Designing a minibinder for an ASCH domain protein from Halobacteria

The surface that the binder covers on this halobacterial ASCH domain-containing protein is made of helices, loops and a little strand, with arginines, asparagines and exposed backbone lying beside nonpolar patches. The binder has 79 residues and begins by meeting this surface mainly through its third helix. All structures and binding effects here are computed, not measured, and may be mistaken.

Target sequence: MSESDPADASANDPADLLPNDRVKQAALSGDVTQLHRGNRYGEEGDTFDIDGVTFELTEVTERKLGDMTDEDAKREGSPSLAAYKERMVEAHGGNFEWDDDADVVRHQFARVE

Starting binder sequence: HIPFERMTVEQLLQQLYQYFREMRHADPVEFRRIAQYVIYAIQELRRKRERGELSDDQEMVFAFFEDQAQNFFRRYFNQ

Co-folded model of the target and the binder:
Amino acid sequence: MSESDPADASANDPADLLPNDRVKQAALSGDVTQLHRGNRYGEEGDTFDIDGVTFELTEVTERKLGDMTDEDAKREGSPSLAAYKERMVEAHGGNFEWDDDADVVRHQFARVE
Amino acid sequence: HIPFERMTVEQLLQQLYQYFREMRHADPVEFRRIAQYVIYAIQELRRKRERGELSDDQEMVFAFFEDQAQNFFRRYFNQ
């Protein structure tokens, strides 16, 4: 497999929005109903499947990381924004500062039946 | 001068964080130099992910960093 340039201009796929099995299971259970990514993974109305269950992107919003609220964190499976930030710091091994000016995309989604 | 393959997941994620900070203020020459190192670090993290070496939270952070790299490089190369 050739190494690809991370700057590949190809559009991201809604199927790749949720990057691991834990968050996919949280979406299936209804514990996670949105996710912020650093780029756009689809448009409102696009669908993706998890284990045969179809989800639809209901809102896709470009914003700044500093716009995140406690409610955003709760919709993403954390009890608060502070807890969300703590998880990110721990995943980096400690010396990470939250950048309020980082461009992010909020993807909200809902199960389609 | 530690080779990326000898670095831990935590060290690579911290290094990517620092590279992105530096890239925000880098002139075009420095940006290109740092971008090469970002590419190498991402390639090593992708190999570690394939080997199952990332925790769930580390996978989420790395996915975000892949997005950031894509955005930095898209703006730089697609001007």

Each variant makes several replacements in the incumbent, the best binder so far, so its outcome belongs to the whole set.

1. What does Y17F/E59L/F64Y do to the starting design? Prediction: It is expected to enhance affinity, and the variant becomes the incumbent. In helix 1, F17 rests against target N95 and F96, giving up the tyrosine's hydrogen bond to the target E97 backbone. In helix 3, L59 leans on target N20 instead of hydrogen bonding to it, while Y64 leaves target R37, G38 and V104 and only grazes H92. These contacts do not readily explain the gain.

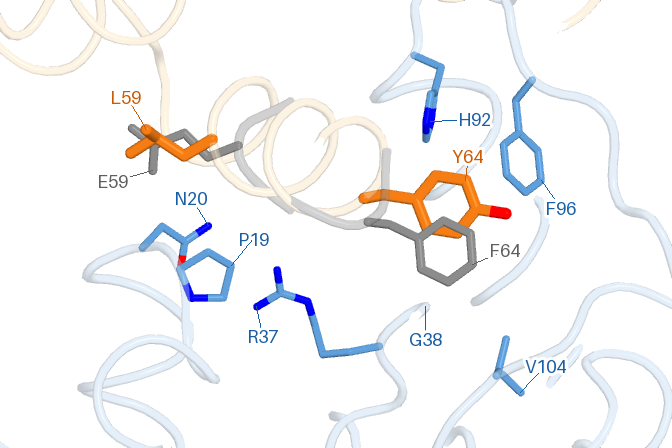
F64Y and E59L near target N20, R37 and H92, with old side chains in gray, new ones in orange and target residues in blue. Each close-up shows one of several predicted models, with close polar atoms joined by dashes; a bond that most other predictions lack is treated as absent in the text.

2. How does D56S/D57W/F65M/Q70M, all in helix 3, compare? Prediction: This is expected to be a much weaker binder. W57 lies against target Y84, R87 and M88 but forfeits the aspartate's salt bridges to R22 and R87. M70 loses hydrogen bonds to target P6, N12 and N39. Although S56 and M65 keep similar contacts, the binder shifts. Nonpolar bulk may be a poor substitute for those polar pairings.

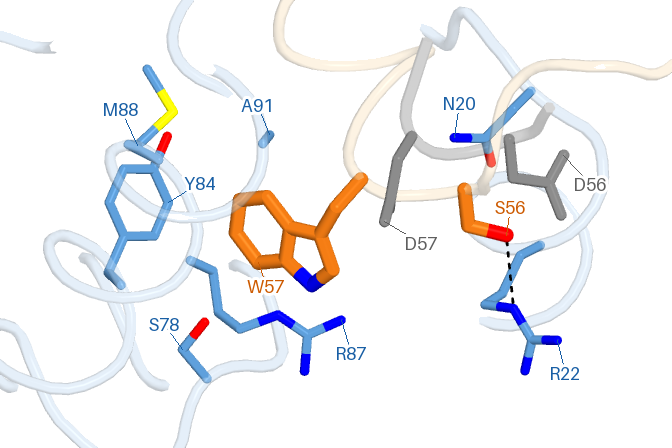
D57W and D56S with target N20, R22, Y84, R87 and M88.

3. What follows from S55T/M60Q/F65H/F77Y? Prediction: Affinity is expected to stay about the same, so the incumbent remains. Q60 still meets target P19, exchanging methionine's contacts with V23 and L35 for hydrogen bonds to Y84 and R87. H65 hydrogen bonds to target H92, where phenylalanine simply rested. Binder positions 55 and 77 make no lasting contact either way. Position 60 seems able to accept a long, neutral polar side chain.

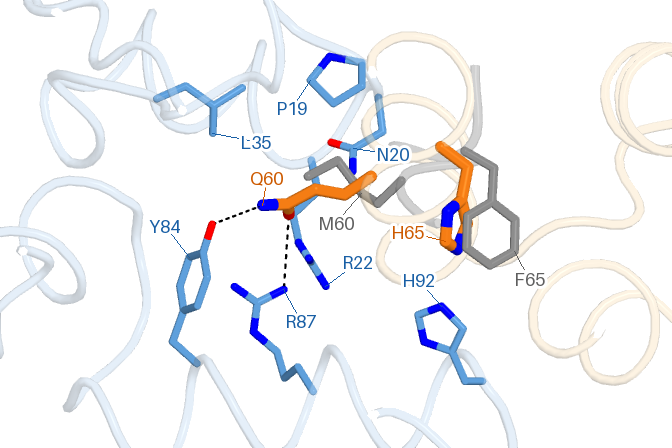
M60Q and F65H with target P19, Y84, R87 and H92.

4. What about M60V/A69V/R74H? Prediction: The set is expected to reduce affinity greatly. Methionine at 60 reaches target P19, V23 and L35, whereas valine only brushes P19 and N20, which suggests it is too short. H74 drops a hydrogen bond to target N39, and binder A63 loses its contact with target P19. V69 does settle against target P6 and A7, apparently without making up the difference.

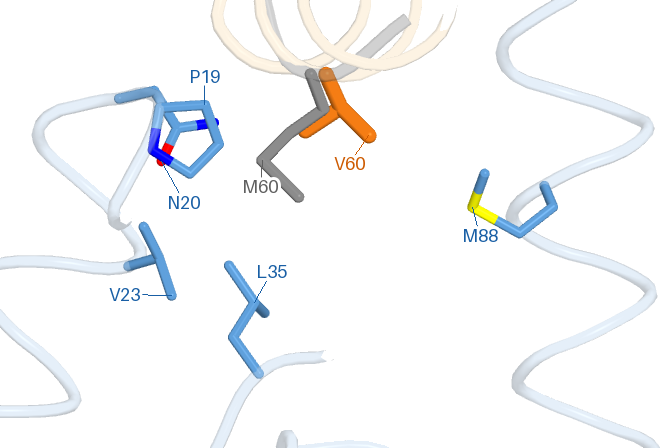
M60V with target P19, N20, V23 and L35.

5. How does F17Y/L59Q/Q70R/F77Y fare? Prediction: A weaker binder is expected. Y17 and Q59 restore hydrogen bonds to the target's E97 backbone and N20, respectively, and Y77 stays out of contact. R70 trades glutamine's bonds to target P6, N12 and N39 for one to Y41, and brings its positive charge close to target R37. That repulsion may contribute to the accompanying change in pose.

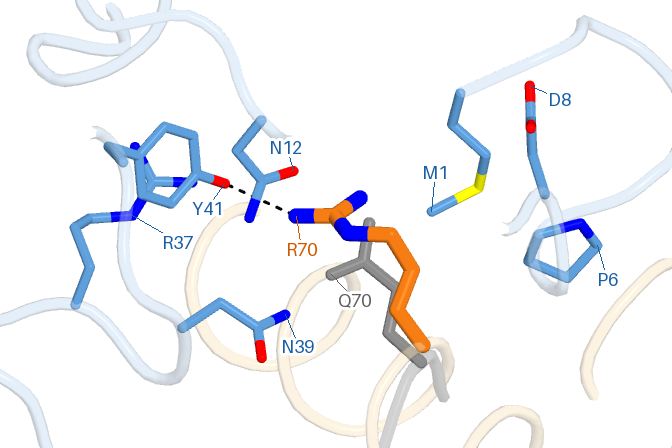
Q70R with target N12, R37, N39 and Y41.

6. What is the effect of R46Q/D57Y/F73W? Prediction: These replacements are expected to reduce affinity. Y57 still touches target A91 but cannot form salt bridges with R22 and R87, again suggesting that an acid suits this spot. Q46, in helix 2, also loses a hydrogen bond to the target S4 backbone, and W73 loses contact with target P6 and A7, so the cost may be shared.

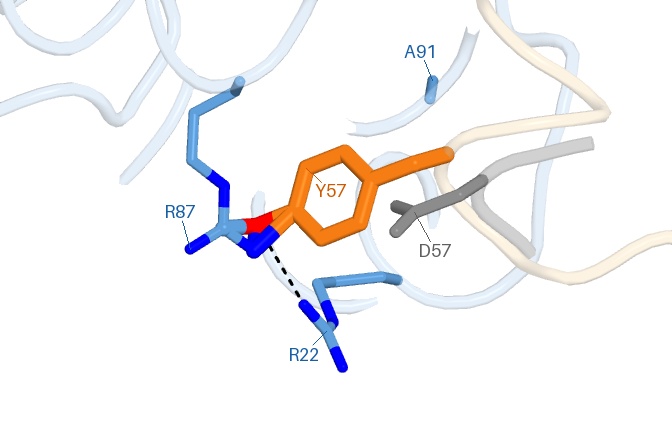
D57Y with target R22, R87 and A91.

7. What happens with H1S/L13Y/F65Y/Q68K? Prediction: This variant is expected to be a stronger binder, and it takes over as incumbent. Y13 lies against target H92 and makes a backbone hydrogen bond to it, where leucine had no stable contact. Y65 keeps a ring against the same histidine and adds a hydrogen bond, and binder Q14 gains bonds to it too. Positions 1 and 68 stay off the interface. The benefit plausibly comes from helices 1 and 3 holding target H92 together.

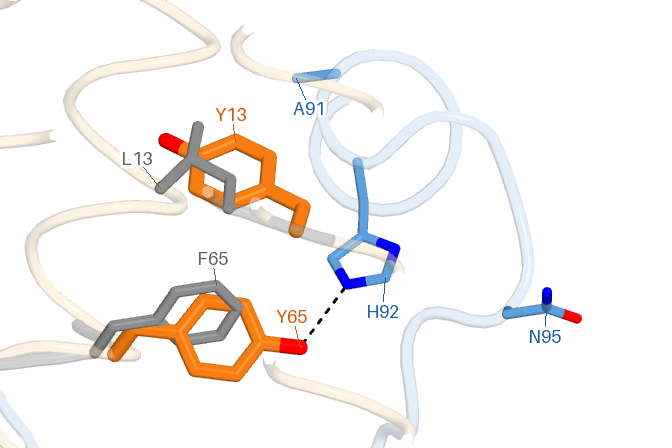
F65Y and L13Y with target A91, H92 and N95.

8. Where does Y13Q/D56T/Q58D/N71R lead? Prediction: It is expected to reduce affinity. Q13 lets go of target H92, and neighboring Q14 loses its bonds to that residue, perhaps because the tyrosine helps position helix 1. T56 preserves the aspartate's contacts, while D58 loses a faint touch on target A91. R71 keeps the bond to the target G38 backbone but exchanges the one to N39 for contact with D103.

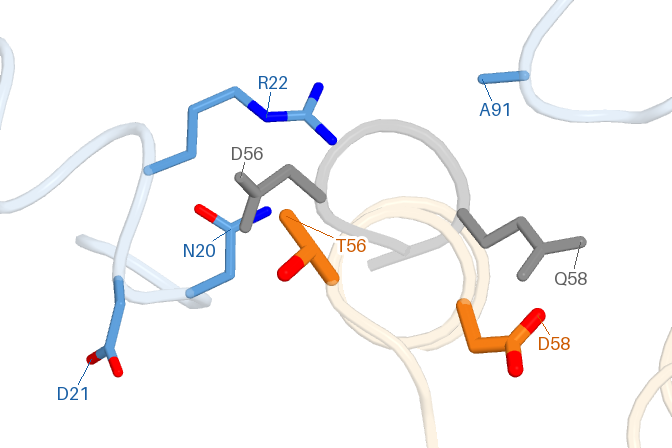
D56T and Q58D with target N20, R22 and A91.

9. What if Y13L/F17Y/Y64F restores the starting residues at these positions? Prediction: The result is expected to be a weaker binder. Y17 regains its bond to the target E97 backbone, and F64 moves from target F96 back to R37, G38 and V104. L13, however, only skims target A91 and H92, and binder Q14 loses its bonds to target H92 and G93. The hold around the histidine appears to be worth more than the recovered contacts.

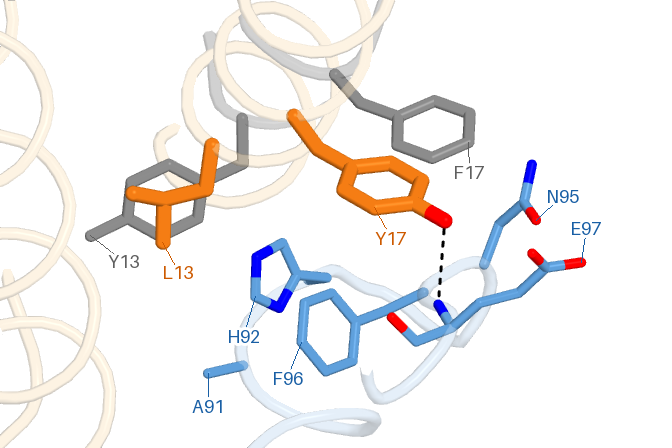
F17Y and Y13L with target H92, F96 and E97.

10. How does F17L/V61F/A63E/D67S affect binding? Prediction: The combination is expected to reduce affinity. S67 abandons the aspartate's network with target R37, G38, N39 and Y41, and E63 takes it over from one helical turn away. F61 gains target Y84 and R87 but leaves H92, as does L17. The binder repositions, and its Y13 and Q14 lose bonds to target H92. Moving the acid may therefore satisfy one patch at another's expense.

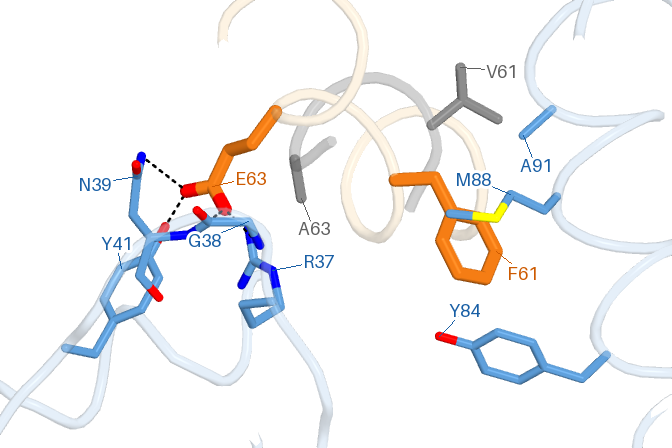
V61F and A63E with target R37, N39, Y41, Y84 and M88.

11. What comes of Y13E/M60E/Q70R/F77Y? Prediction: This is expected to be a weaker binder. E60 swaps contact with target P19 for salt bridges to R22 and R87, but the pose changes, and binder E13 and Q14 no longer bond to target H92. R70 keeps a bond to target N12 while losing N39, and Y77 remains unengaged. The new charge pairs seem not to repay these losses.

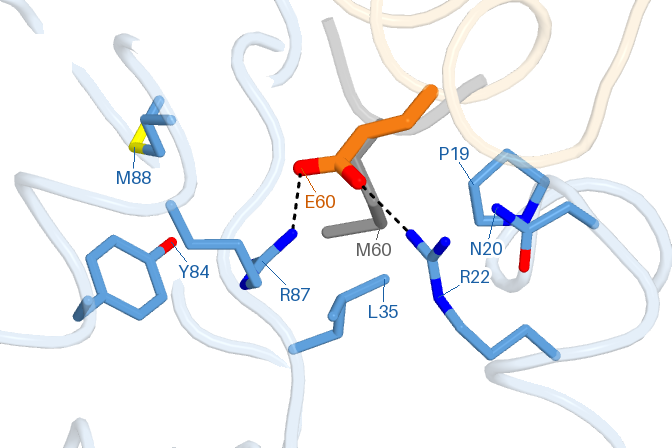
M60E with target P19, R22 and R87.

12. How does D56Y/Q58L/M60V/N71T compare with the incumbent? Prediction: It is expected to reduce affinity sharply. The variant cannot be placed reliably on the target, so its contacts are unknown. In the incumbent, D56 meets target N20 and R22, M60 covers target P19, and N71 bonds to target G38 and N39. Disturbing sites so far apart along helix 3 may leave it poorly anchored.

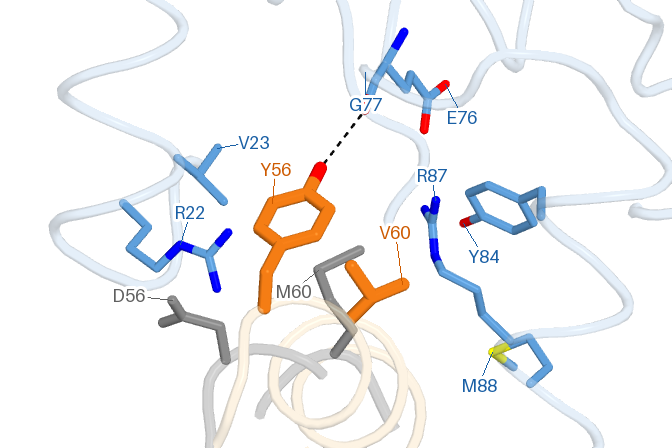
D56Y and M60V with target R22, V23, Y84 and R87.

13. What does F17A/D57E/L59P/Q70V do? Prediction: A far weaker binder is expected, with no dependable bound arrangement. A17 removes the ring that meets target H92 and N95, and V70 lacks the amide that bonds to target N12 and N39. E57 lengthens the acid paired with target R22, while P59, replacing the leucine beside target N20, could distort helix 3. Any of these might contribute.

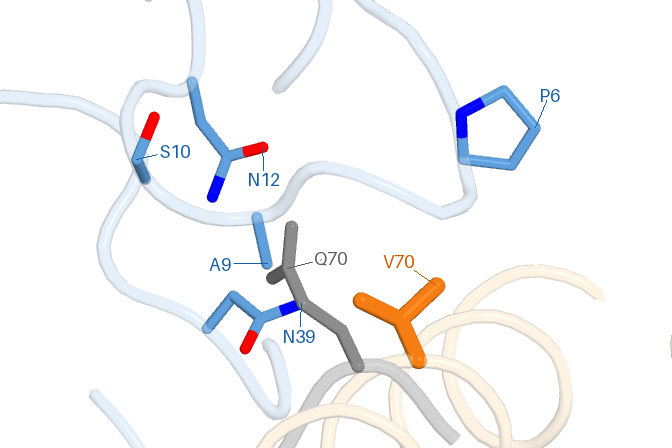
Q70V with target P6, N12 and N39.

14. And F17T/D56H/Q58I/R74W? Prediction: This set is expected to reduce affinity greatly, and how the variant would sit is uncertain. T17 offers target H92 and N95 much less surface than phenylalanine, and H56 removes a negative charge beside target R22. The incumbent's Q58 and R74 touch the target only lightly, so their contacts explain little.

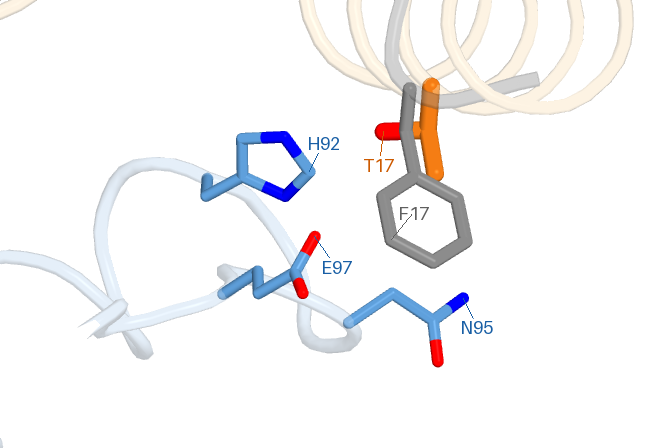
F17T with target H92, N95 and E97, the variant overlaid on the incumbent's pose.

15. What is the outcome of R24P/L59K/M60A/D67S? Prediction: The variant is expected to be a much weaker binder, and its position on the target is unresolved. S67 removes the acid facing target R37, this time with no substitute nearby. A60 cuts back the side chain that reaches target P19, K59 introduces a charge near target N20, and P24 may disrupt helix 1.

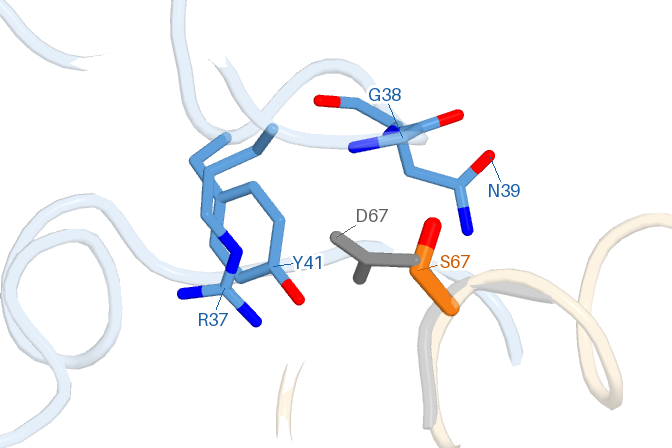
D67S with target R37, G38, N39 and Y41, the variant overlaid on the incumbent's pose.

16. How does F17L/N71V/R74F perform? Prediction: It is expected to reduce affinity. L17 makes only glancing contact with target H92 and N95, where phenylalanine sits firmly. V71 touches target N39 but loses the hydrogen bonds to it and to G38, and position 74 stays marginal. The binder moves, and its Y13 and Q14 lose bonds to target H92. Both the ring at 17 and the amide at 71 may help set the pose.

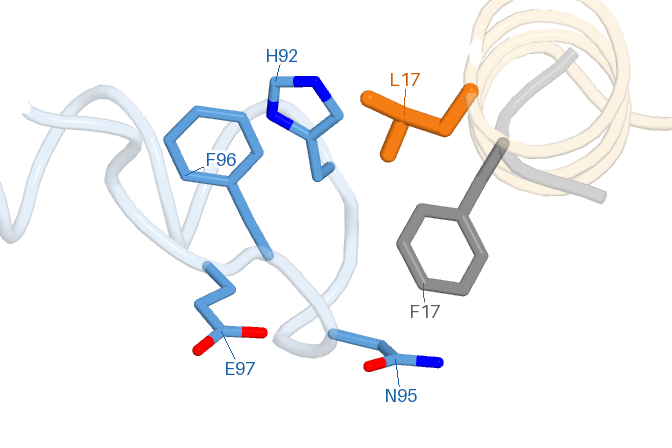
F17L with target H92, N95 and F96.

17. What results from Y13M/F17I/D56Q/A63I? Prediction: This is expected to be a far weaker binder. No trustworthy pose emerges, so any explanation rests on the old contacts. M13 and I17 strip helix 1 of the rings that meet target H92, Q56 removes the acid beside target R22, and I63 may crowd target P19 where alanine fits.

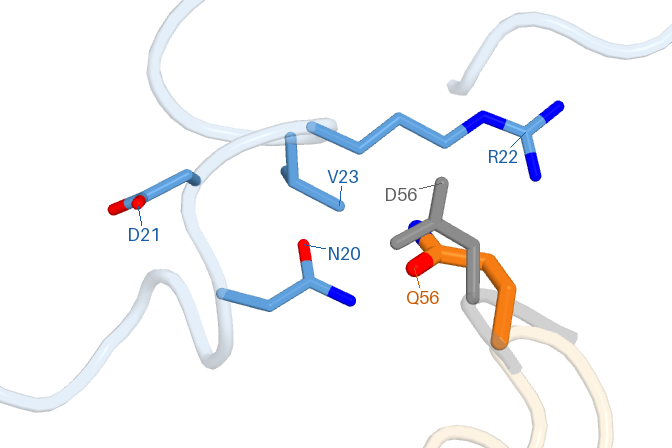
D56Q with target N20, D21 and R22.

18. What does V61I/Y65R/R74H change? Prediction: It is expected to reduce affinity by a large margin. I61 retains target A91 and H92 but loses M88. R65 still lies against target H92 but hydrogen bonds to the N95 backbone instead, and H74 gives up already faint contacts. The binder shifts, costing its Y13 and Q14 backbone hydrogen bonds with target H92, which suggests a sensitive fit around this residue.

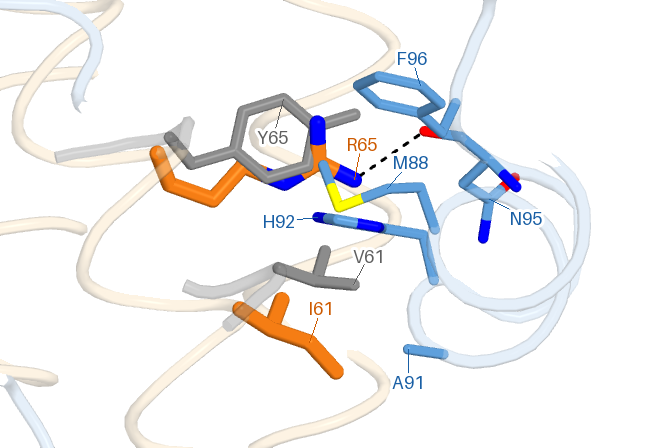
V61I and Y65R with target M88, A91, H92 and N95.

The best design overall is variant 7, which carries Y17F/E59L/F64Y together with H1S/L13Y/F65Y/Q68K. It is expected to be a much stronger binder than the starting design, and its interface is modelled with confidence.

Final binder sequence: SIPFERMTVEQLYQQLFQYFREMRHADPVEFRRIAQYVIYAIQELRRKRERGELSDDQLMVFAYYEDKAQNFFRRYFNQ

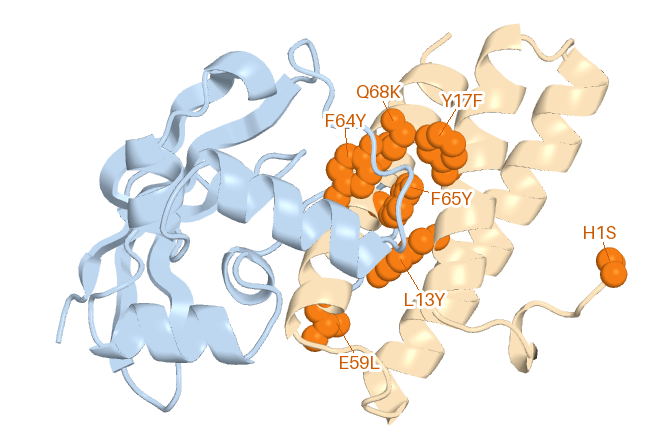
The whole final complex, with the target in pale blue, the binder in pale orange and side chains that differ from the start as orange spheres.

What does this target want from a binder? Around target H92, the predictions favor aromatic rings and hydrogen bonding groups, supplied by binder Y13, Q14, F17 and Y65. A compact V61 fits beside them, and binder Y64 rests on target F96. Along helix 3, they favor aspartates at 56 and 57 near target R22, and another at 67 to engage target R37, G38, N39 and Y41. Neutral amides at 70 and 71 suit target N12, G38 and N39. Binder L59 covers target N20, while target P19 is best served by a small residue at 63 and a long, uncharged one at 60, either methionine or possibly glutamine.

Because the replacements come in groups, each preference is an inference. With that limit, the predictions argue against removing the rings at 13 and 17, shortening residue 60, enlarging 61 or 63, replacing those aspartates and amides, bringing arginine close to target R37, or putting proline into the helices. Even new salt bridges are not favored when they come with a looser hold on target H92.